# Editing an antibody Fv against a Rhodospirillales anti-sigma factor antagonist

A tyrosine on a β-strand, beside a helix bearing acidic side chains, marks this site on the anti-sigma factor antagonist from Rhodospirillales. All structures and binding effects described here are computed, and none is measured.

Target sequence: MEKRGIQYRLADDGDHLTVALEGRLDFAAERQFQELLADLVVSRKRRVTFDLSGLSHIDSVGLGLLYIAREDLGKVNIALALLRPRETVLRMLELTETTKIFAITR

Starting Fv: VH: QVQLVESGGGLIQPGGSLRLSCAVSGFTLSNNPNTWVRQAPGKGLEWVSVIRPFGTKYYADSVVGRFTISRDNSKNTLYLQMNSLRAEDTAVYYCASNDENFFFGFFLDYWGQGTLVTVSS VL: DIQMTQSPSTLSASVGDRVTITCRASQSGDLWVAWYQQKPGKAPKLLIYDNTNLASGVPSRFSGSGSGTEFTLTISSLQPDDFATYYCQQYYNVRYSTFGQGTKVDIK

Backbone model:
């Protein structure tokens, strides 16, 4: 049985970093996401975008991780945006009104 | 055709310093964590150090304070500066990394051939 | 620190045998385990990652399993190319990792 929560790929464009997330953003991903976030806060980027198009699932823990990321990156002047949430992930963001908090591109 | 090629090993006296290099082709080092692993003659593998994509560095307790991992992104080359060398640092040193399309794993998909460091009076 | 203890240290087996190598972690957790094969004078080769995933190009006779504190590498039908030393590696987080001490598989 696989215990892997999420995967990511980086696309570095100078001051802007795109992080393409894949898999499930839930409790099993918490450690991995926190370790990604630790890298991002020292990245010296001005903008970070989480591309959610490969994300198949998010729950309340995953939402909390997104809010933590926005707060922590904001402390070091890195703007966080979300890109292309799909299907059930988009629905979750809408139901929790997270779409009102983040800059989101469809 | 990924290649990792270590160099800079040799014979050194205790207390000396050496700098190891790992030249990489076939992928961009800074997109992945990059790792040094060593193997003393006739012994098992020992994890030594990692540098993360944006420069955060971690070390095994046995080398912290004496070794410094670094990366030159313009040369796609990983380094290990080894200071205050001891007899127990004698080993083949490997550089290793993950596939750039992989992510959070600490498993080591690509390895160099190794370079021998011998610390002896 | 999480220590990994491999057993056995050495085993003898014949071609065609089912071989099982075990790693035991010194504490339980949500561990990720990889397995490597190493032949004399060569760098290690990745076999299994994230407990159960077969690395690219690795024969399907190799498999990984386990959870908690015990993890296993199994070779379902040993081949002449499989006589080597095998290492487990745990990675609890991205900062730190440890290897087991190795298991040498010799021809009987």
């Amino acid at each position: 049985m696989e215990k892997r929560g999420i995967q990511y790929r980086l696309a570095d464009d100078g001051d802007h970093l795109t992080v393409a997330l894949e898999g499930r953003l839930d409790f099993a991903a918490e450690r991995q996401f926190q370790e990604l976030l630790a890298d991002l806060v020292v990245s010296r980027k001005r903008r970070v975008t989480f591309d959610l198009s490969g994300l198949s699932h998010i729950d309340s823990v995953g939402l909390g991780l997104l809010y933590i990321a926005r707060e922590d990156l904001g402390k070091v002047n890195i703007a966080l945006a979300l890109l292309r949430p799909r299907e059930t992930v988009l629905r979750m963001l809408e139901l929790t009104e997270t779409t009102k908090i983040f800059a989101i591109t469809r | 055709q990924v290649q990792l090629v270590e160099s800079g090993g040799g014979l050194i006296q205790p207390g000396g310093s050496l700098r190891l290099s790992c030249a990489v082709s076939g992928f961009t080092l800074s997109n992945n964590p990059n790792t040094w692993v060593r193997q003393a003659p006739g012994k098992g593998l020992e994890w030594v150090s990692v540098i993360r994509p944006f420069g955060t560095k971690y070390y095994a307790d046995s080398v912290v304070g004496r070794f410094t991992i670094s990366r030159d992104n313009s040369k796609n080359t990983l380094y290990l500066q080894m200071n205050s060398l001891r007899a127990e640092d004698t080993a083949v040193y490997y550089c290793a990394s993950n596939d750039e399309n992989f992510f959070f794993g600490f498993f080591l998909d690509y390895w160099g051939q190794g370079t021998l460091v011998t610390v002896s009076s | 620190d999480i220590q990994m203890t491999q057993s056995p240290s050495t085993l003898s087996a014949s071609v065609g045998d089912r071989v099982t190598i075990t790693c035991r972690a010194s504490q339980s957790g949500d561990l990720w385990v990889a397995w490597y094969q190493q032949k004399p004078g060569k760098a290690p080769k990745l076999l299994i990652y994230d407990n159960t995933n077969l690395a690219s190009g690795v024969p399907s006779r190799f498999s990984g399993s386990g959870s908690g504190t015990e993890f296993t590498l199994t070779i379902s039908s040993l081949q002449p190319d499989d006589f080597a030393t095998y290492y487990c590696q745990q990675y609890y987080n991205v900062r730190y990792s440890t290897f087991g001490q190795g298991t040498k598989v010799d021809i009987k």

Binder residues carry the prefix H: (heavy chain) or L: (light chain), and target residues carry none. Numbering is sequential along each chain. Initially, CDR-H3 rests against Tyr8, CDR-H2 covers Leu10 and Asp39, and the light chain reaches Arg4, Arg31 and Glu35.

## 1. H:Phe104Asn

The H:Phe104Asn variant is predicted to bind more strongly than the starting design. In CDR-H3, phenylalanine lies against Tyr8, Gln32 and Leu36. Asparagine keeps the Tyr8 contact and hydrogen-bonds to the backbone of Ile6 and Tyr8. H:Phe103 also gains a backbone-to-backbone bond with Tyr8, and H:Pro53 meets Leu10. The small amide probably lets the loop pair with the target strand. This variant becomes the running best.

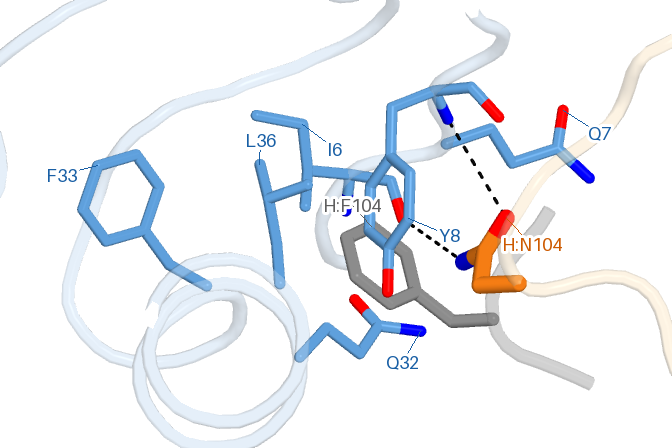
H:Phe104Asn, with the old side chain gray, the new one orange, and target residues including Ile6, Tyr8 and Leu36 blue. The close-ups each come from a single predicted structure, whose polar contacts are dashed; the description keeps to bonds found in a majority of the models.

## 2. H:Phe103Val

H:Phe103Val gives a binder computed to be tighter than the running best. Valine preserves the backbone bond to Tyr8 and the packing against Tyr8 and Leu10, but gives up Leu36 and Asp39. H:Phe102 gains contact with Gln7 and Glu22, and L:Tyr92 hydrogen-bonds to Arg31. A compact, β-branched residue may suit this strand-like pairing. The edit is kept.

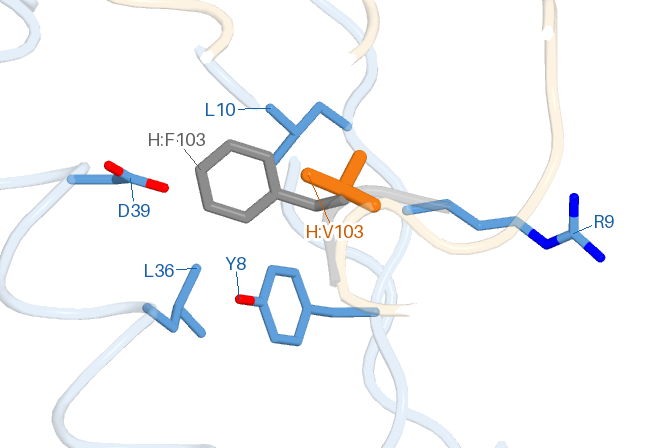
H:Phe103Val with Tyr8, Leu10, Leu36 and Asp39.

## 3. H:Phe102Gln and H:Asn104Leu

With H:Phe102Gln and H:Asn104Leu, the predicted hold on the target loosens sharply. The binder cannot be placed reliably, so its new contacts are unknown. The edits remove a ring spanning Gln7, Tyr8, Arg9 and Glu22 and an amide bonded to the target backbone, and either loss could matter. Both are dropped.

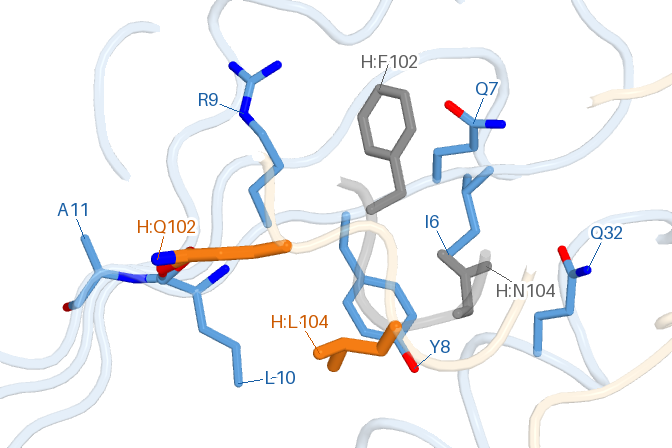
H:Phe102Gln and H:Asn104Leu with Ile6, Gln7, Tyr8 and Arg9.

## 4. H:Phe102Arg and H:Asn104Trp

H:Phe102Arg with H:Asn104Trp is a large computed regression from the running best. Again the modelled complex is too uncertain to interpret. Arginine could be repelled by Arg9, and tryptophan may be too bulky to replace asparagine along the strand. Neither is retained.

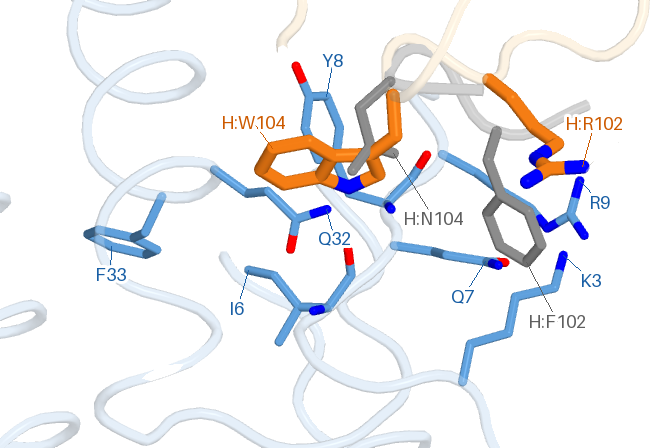
H:Phe102Arg and H:Asn104Trp with Ile6, Tyr8, Arg9 and Gln32.

## 5. H:Thr56Ala and H:Val103Glu

In the variant carrying H:Thr56Ala and H:Val103Glu, the modelled hold is much weaker. Alanine in CDR-H2 loses only a marginal contact with Val42. Glutamate keeps the Tyr8 backbone bond and adds Arg9 to its neighbours, so the contacts do not explain the decline. Placing a charge against Tyr8 and Leu10 may carry a desolvation cost. Both edits are discarded.

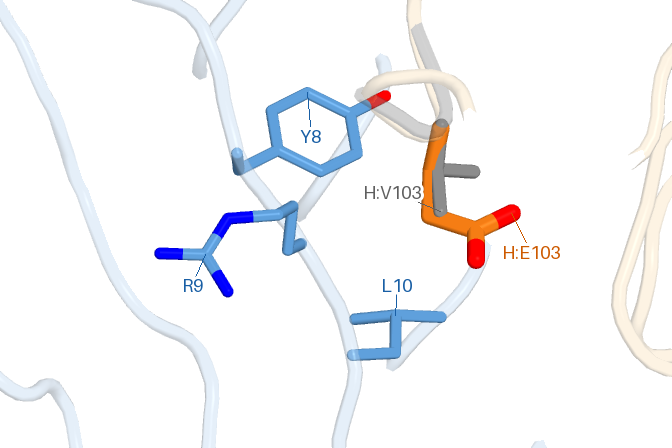
H:Val103Glu with Tyr8, Arg9 and Leu10.

## 6. H:Asn104Phe

The reversion H:Asn104Phe leaves predicted affinity far lower. The ring touches Ile6, Gln7, Tyr8, Gln32 and Leu36, but the amide's hydrogen bonds disappear, and H:Val103 loses both its Tyr8 backbone bond and its Leu10 contact. Pairing with the strand appears to matter more than broad packing here. H:Asn104 stays.

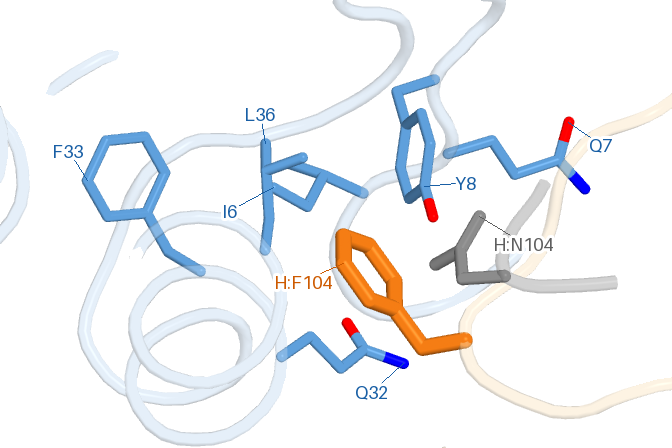
H:Asn104Phe with Ile6, Tyr8, Gln32 and Leu36.

## 7. H:Phe102Glu and L:Asp30Ser

The variant with H:Phe102Glu and L:Asp30Ser is expected to bind much less strongly than the running best. Glutamate trades the ring's extensive packing for a hydrogen bond to Gln7, while serine in CDR-L1 loses only a glancing contact with Ala28. Replacing the ring with an acid near Glu22 is a plausible cause, though it is not isolated. Neither edit is kept.

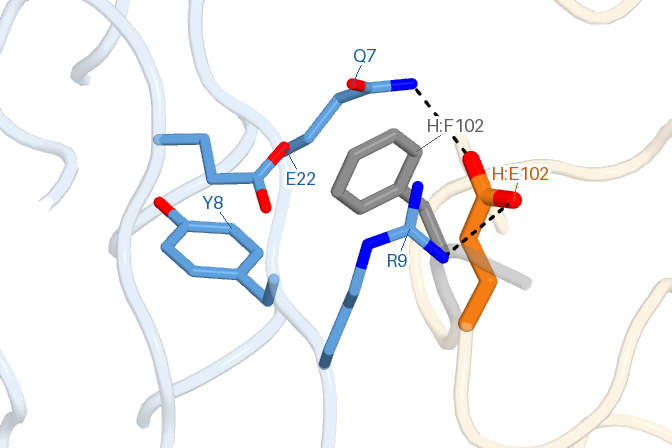
H:Phe102Glu with Gln7, Tyr8, Arg9 and Glu22.

## 8. L:Asp30Pro and L:Leu31Lys

L:Asp30Pro and L:Leu31Lys yield a binder predicted to be looser. Proline loses faint contacts with Ala28 and Arg31, and lysine just reaches Glu2. Elsewhere, L:Asp50 gains a salt bridge to Arg4 and H:Arg52 settles against Asp39, so the contacts offer no clear explanation. Proline may distort CDR-L1. The running best stands.

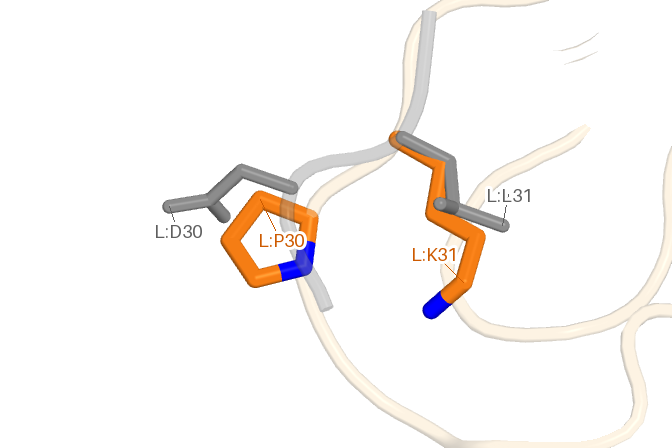
L:Asp30Pro and L:Leu31Lys, with the old binder overlaid on the new pose and no target residue near enough to draw.

## 9. H:Thr56Arg and H:Gly105Asn

With H:Thr56Arg and H:Gly105Asn, the computed hold tightens. Where threonine only grazes the helix, arginine forms salt bridges with Glu35 and Asp39 and lies along Ala38 and Val42. Asparagine hydrogen-bonds to Lys3 and Gln7, whereas glycine has no stable partner. H:Tyr58 gains a bond to Glu35, although L:Tyr92 loses its bonds to Arg31. Both the charge match and the new CDR-H3 bonds could contribute, and both edits carry forward.

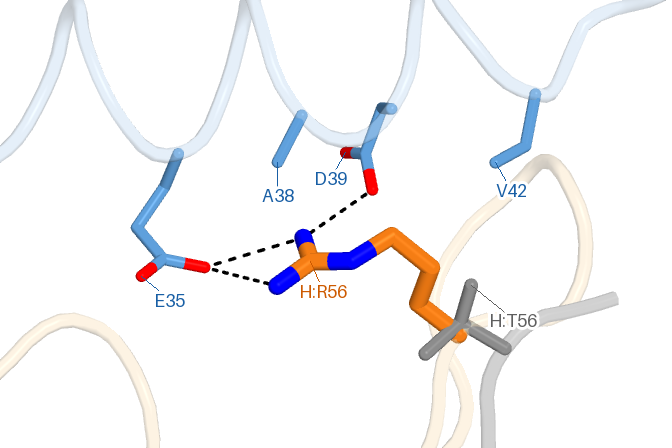
H:Thr56Arg with Glu35, Ala38, Asp39 and Val42.

## 10. H:Asn104Arg and L:Asn93Asp

H:Asn104Arg with L:Asn93Asp marks a steep regression in predicted binding. Arginine forfeits the bonds to the Ile6 and Tyr8 backbone and merely brushes Gln7, while H:Asn105 and L:Asp50 lose interactions with Lys3. In CDR-L3, aspartate brings a previously idle position close to the like-charged Glu35. Either change could be costly, and both are rejected.

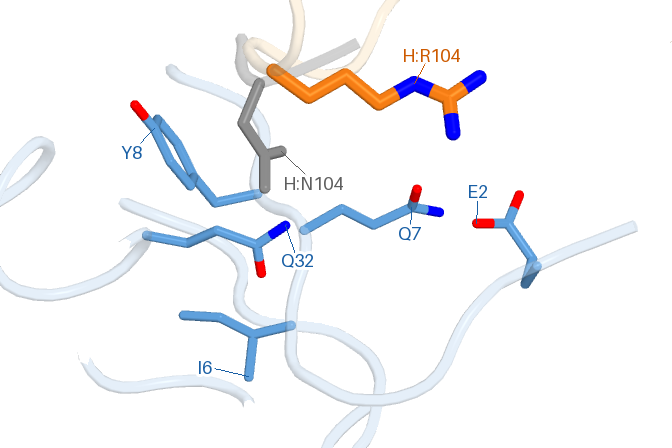
H:Asn104Arg with Ile6, Gln7 and Tyr8.

## 11. L:Asn93Asp

In the variant with L:Asn93Asp alone, the modelled hold is essentially unchanged. Aspartate forms a salt bridge with Arg31, perhaps too exposed to solvent to add much. This points to H:Asn104Arg as the main liability in variant 10. The edit is not adopted.

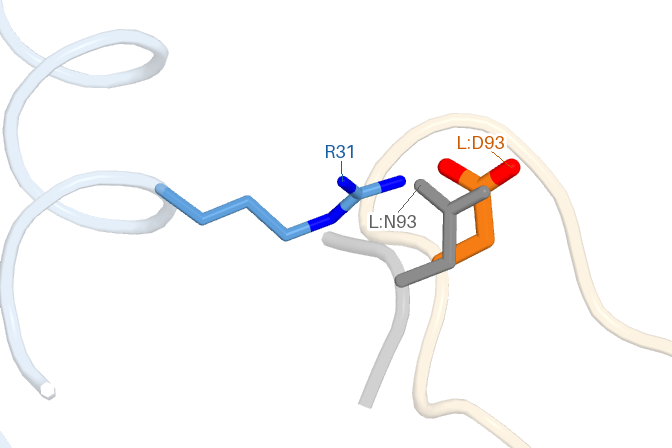
L:Asn93Asp with Arg31.

## 12. H:Pro53Trp and L:Trp32Arg

Together, H:Pro53Trp and L:Trp32Arg leave predicted affinity lower. The new tryptophan touches Tyr8 as well as Leu10, and arginine exchanges Lys3 packing for bonds to the Arg4 and Ile6 backbone. H:Phe102 gains Leu10 but loses Gln7, H:Phe54 loses Leu10, and H:Arg52 loses a bond to Tyr8. Added bulk may displace neighbouring side chains, though the two effects cannot be separated. Neither edit is kept.

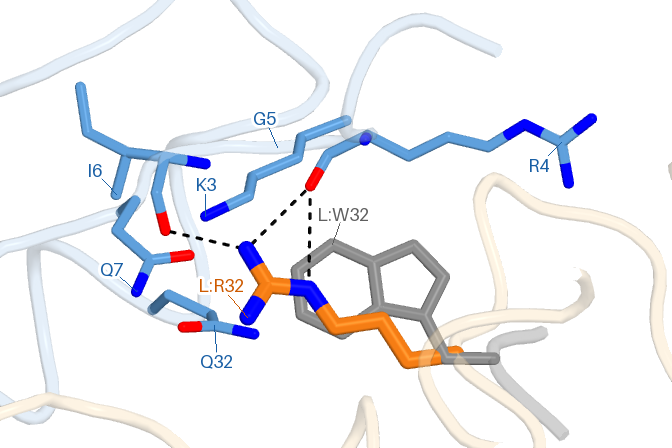
L:Trp32Arg with Lys3, Arg4 and Ile6.

## 13. H:Asn101Glu and L:Arg95Asn

The variant with H:Asn101Glu and L:Arg95Asn is predicted to bind about as strongly as the running best. Glutamate turns a slight contact with Arg9 into a salt bridge, while the light chain surrenders its bridge to Glu35. H:Pro53 also loses Leu10, and H:Phe54 loses Lys45. These changes may cancel, or each may be small. The running best is unchanged.

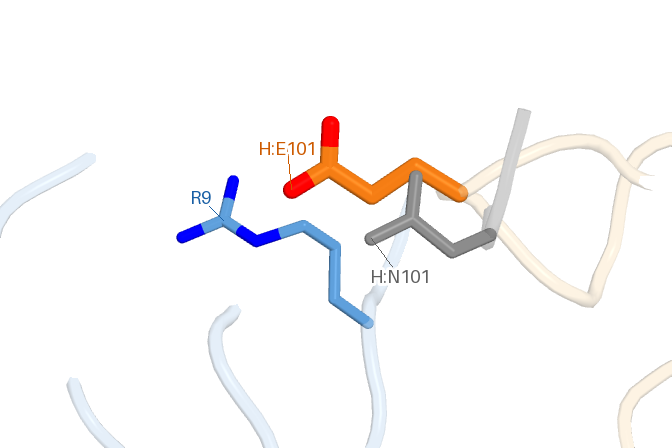
H:Asn101Glu with Arg9.

## 14. H:Pro53Ile and H:Glu100Ser

H:Pro53Ile and H:Glu100Ser produce a binder computed to be tighter. Isoleucine rests against Leu10 as proline does, and serine loses a faint contact with Arg9. Hydrogen bonds form from H:Arg56 to the Glu35 backbone and from L:Trp32 to the Arg4 backbone, while those from H:Arg52 to Tyr8 and H:Asn105 to Lys3 vanish. The loops may settle more favorably, but the contacts give no clear cause. Both edits join the running best.

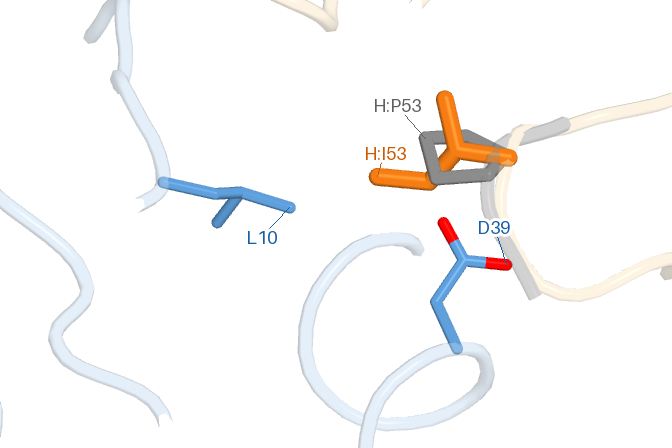
H:Pro53Ile with Leu10 and Asp39.

## 15. H:Lys57Thr and L:Trp32Asn

With H:Lys57Thr and L:Trp32Asn, the predicted hold is about the same. Neither residue at H:57 engages the target. Asparagine only skims Lys3, giving up the tryptophan's contacts with Ile6, Gln7 and Gln32 and its Arg4 bond. L:Asp50 and L:Tyr92 also lose contacts, which suggests that this light-chain rim contributes little. The edits are set aside.

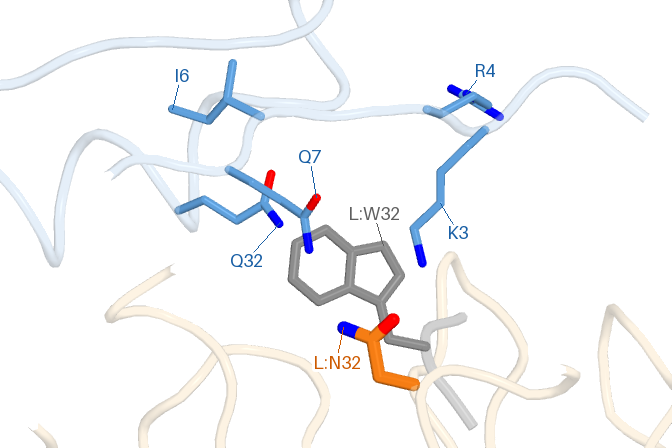
L:Trp32Asn with Lys3, Arg4, Ile6, Gln7 and Gln32.

## 16. L:Asn93Asp

L:Asn93Asp, now made on the updated running best, brings no appreciable change in computed binding. A marginal contact with Arg31 becomes a salt bridge, while L:Arg95 loses its bridge to Glu35. As in variant 11, the new ion pair seems to offer no net benefit, and the edit is left out.

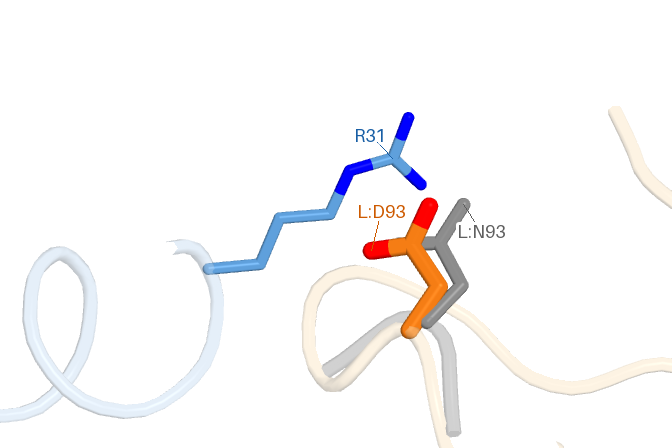
L:Asn93Asp with Arg31.

## 17. L:Asn93Leu

In the L:Asn93Leu variant, the modelled hold again matches the running best. Leucine lies against Arg31, which asparagine scarcely reaches. With acidic and hydrophobic replacements faring alike, the position appears permissive. L:Asn93 is retained.

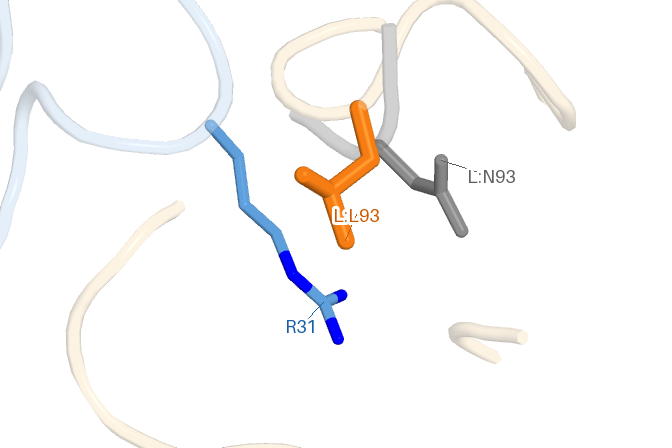
L:Asn93Leu with Arg31.

## 18. L:Arg95Asn

L:Arg95Asn leaves predicted affinity about where it was. The salt bridge and packing with Glu35 give way to light contact with Arg31 and Glu35. The bridge may be dispensable because H:Arg56 and H:Tyr58 already engage that glutamate. The edit is not carried forward.

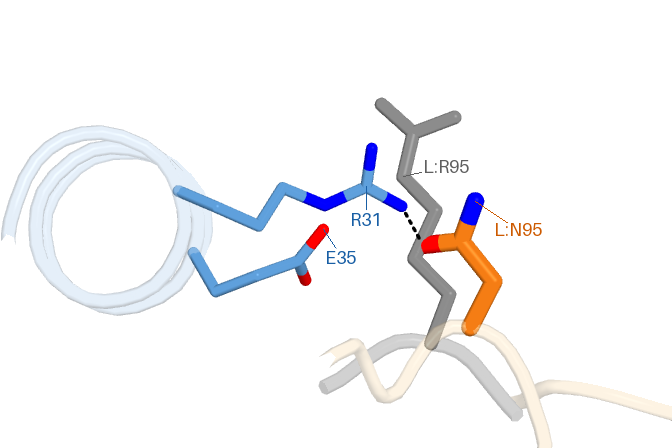
L:Arg95Asn with Arg31 and Glu35.

## Final design and site preferences

Variant 14 is the best design overall. It combines H:Pro53Ile, H:Thr56Arg, H:Glu100Ser, H:Phe103Val, H:Phe104Asn and H:Gly105Asn with the original light chain. It is predicted to bind far better than the starting Fv, through a confidently modelled interface.

Final Fv: VH: QVQLVESGGGLIQPGGSLRLSCAVSGFTLSNNPNTWVRQAPGKGLEWVSVIRIFGRKYYADSVVGRFTISRDNSKNTLYLQMNSLRAEDTAVYYCASNDSNFVNNFFLDYWGQGTLVTVSS VL: DIQMTQSPSTLSASVGDRVTITCRASQSGDLWVAWYQQKPGKAPKLLIYDNTNLASGVPSRFSGSGSGTEFTLTISSLQPDDFATYYCQQYYNVRYSTFGQGTKVDIK

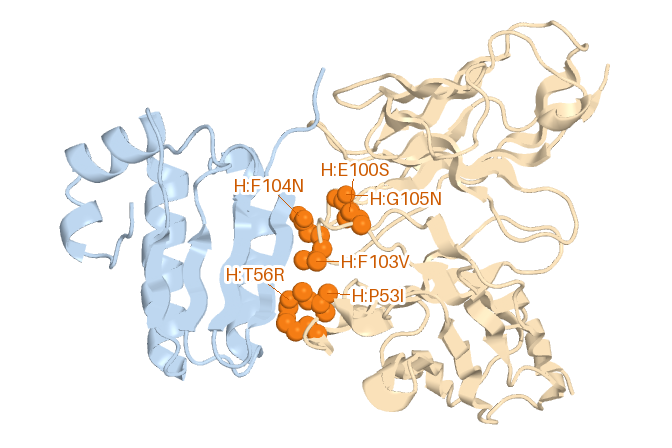
The final complex, with the target pale blue, the binder pale orange, and side chains that differ from the start as orange spheres.

Above all, the predictions favor a CDR-H3 that pairs with the target strand around Tyr8. Single edits support a small amide at H:104, bonded to the Ile6 and Tyr8 backbone, and a compact hydrophobic residue at H:103. Paired edits suggest, less directly, an aromatic ring at H:102, asparagine at H:105, arginine at H:56 facing Glu35 and Asp39, and a medium-sized aliphatic residue at H:53 against Leu10, accompanied by serine at H:100. H:Arg52 and H:Phe54 also contact the site but are untested.

The predictions disfavor replacing H:Asn104 with a larger or nonpolar side chain. Variants that remove the H:102 ring, put an acid at H:103, combine tryptophan at H:53 with arginine at L:32, or put proline and lysine into CDR-L1 also fare worse. Adding a salt bridge at L:93 or removing one at L:95 makes little predicted difference, so preserving the strand pairing takes priority over collecting contacts at the rim.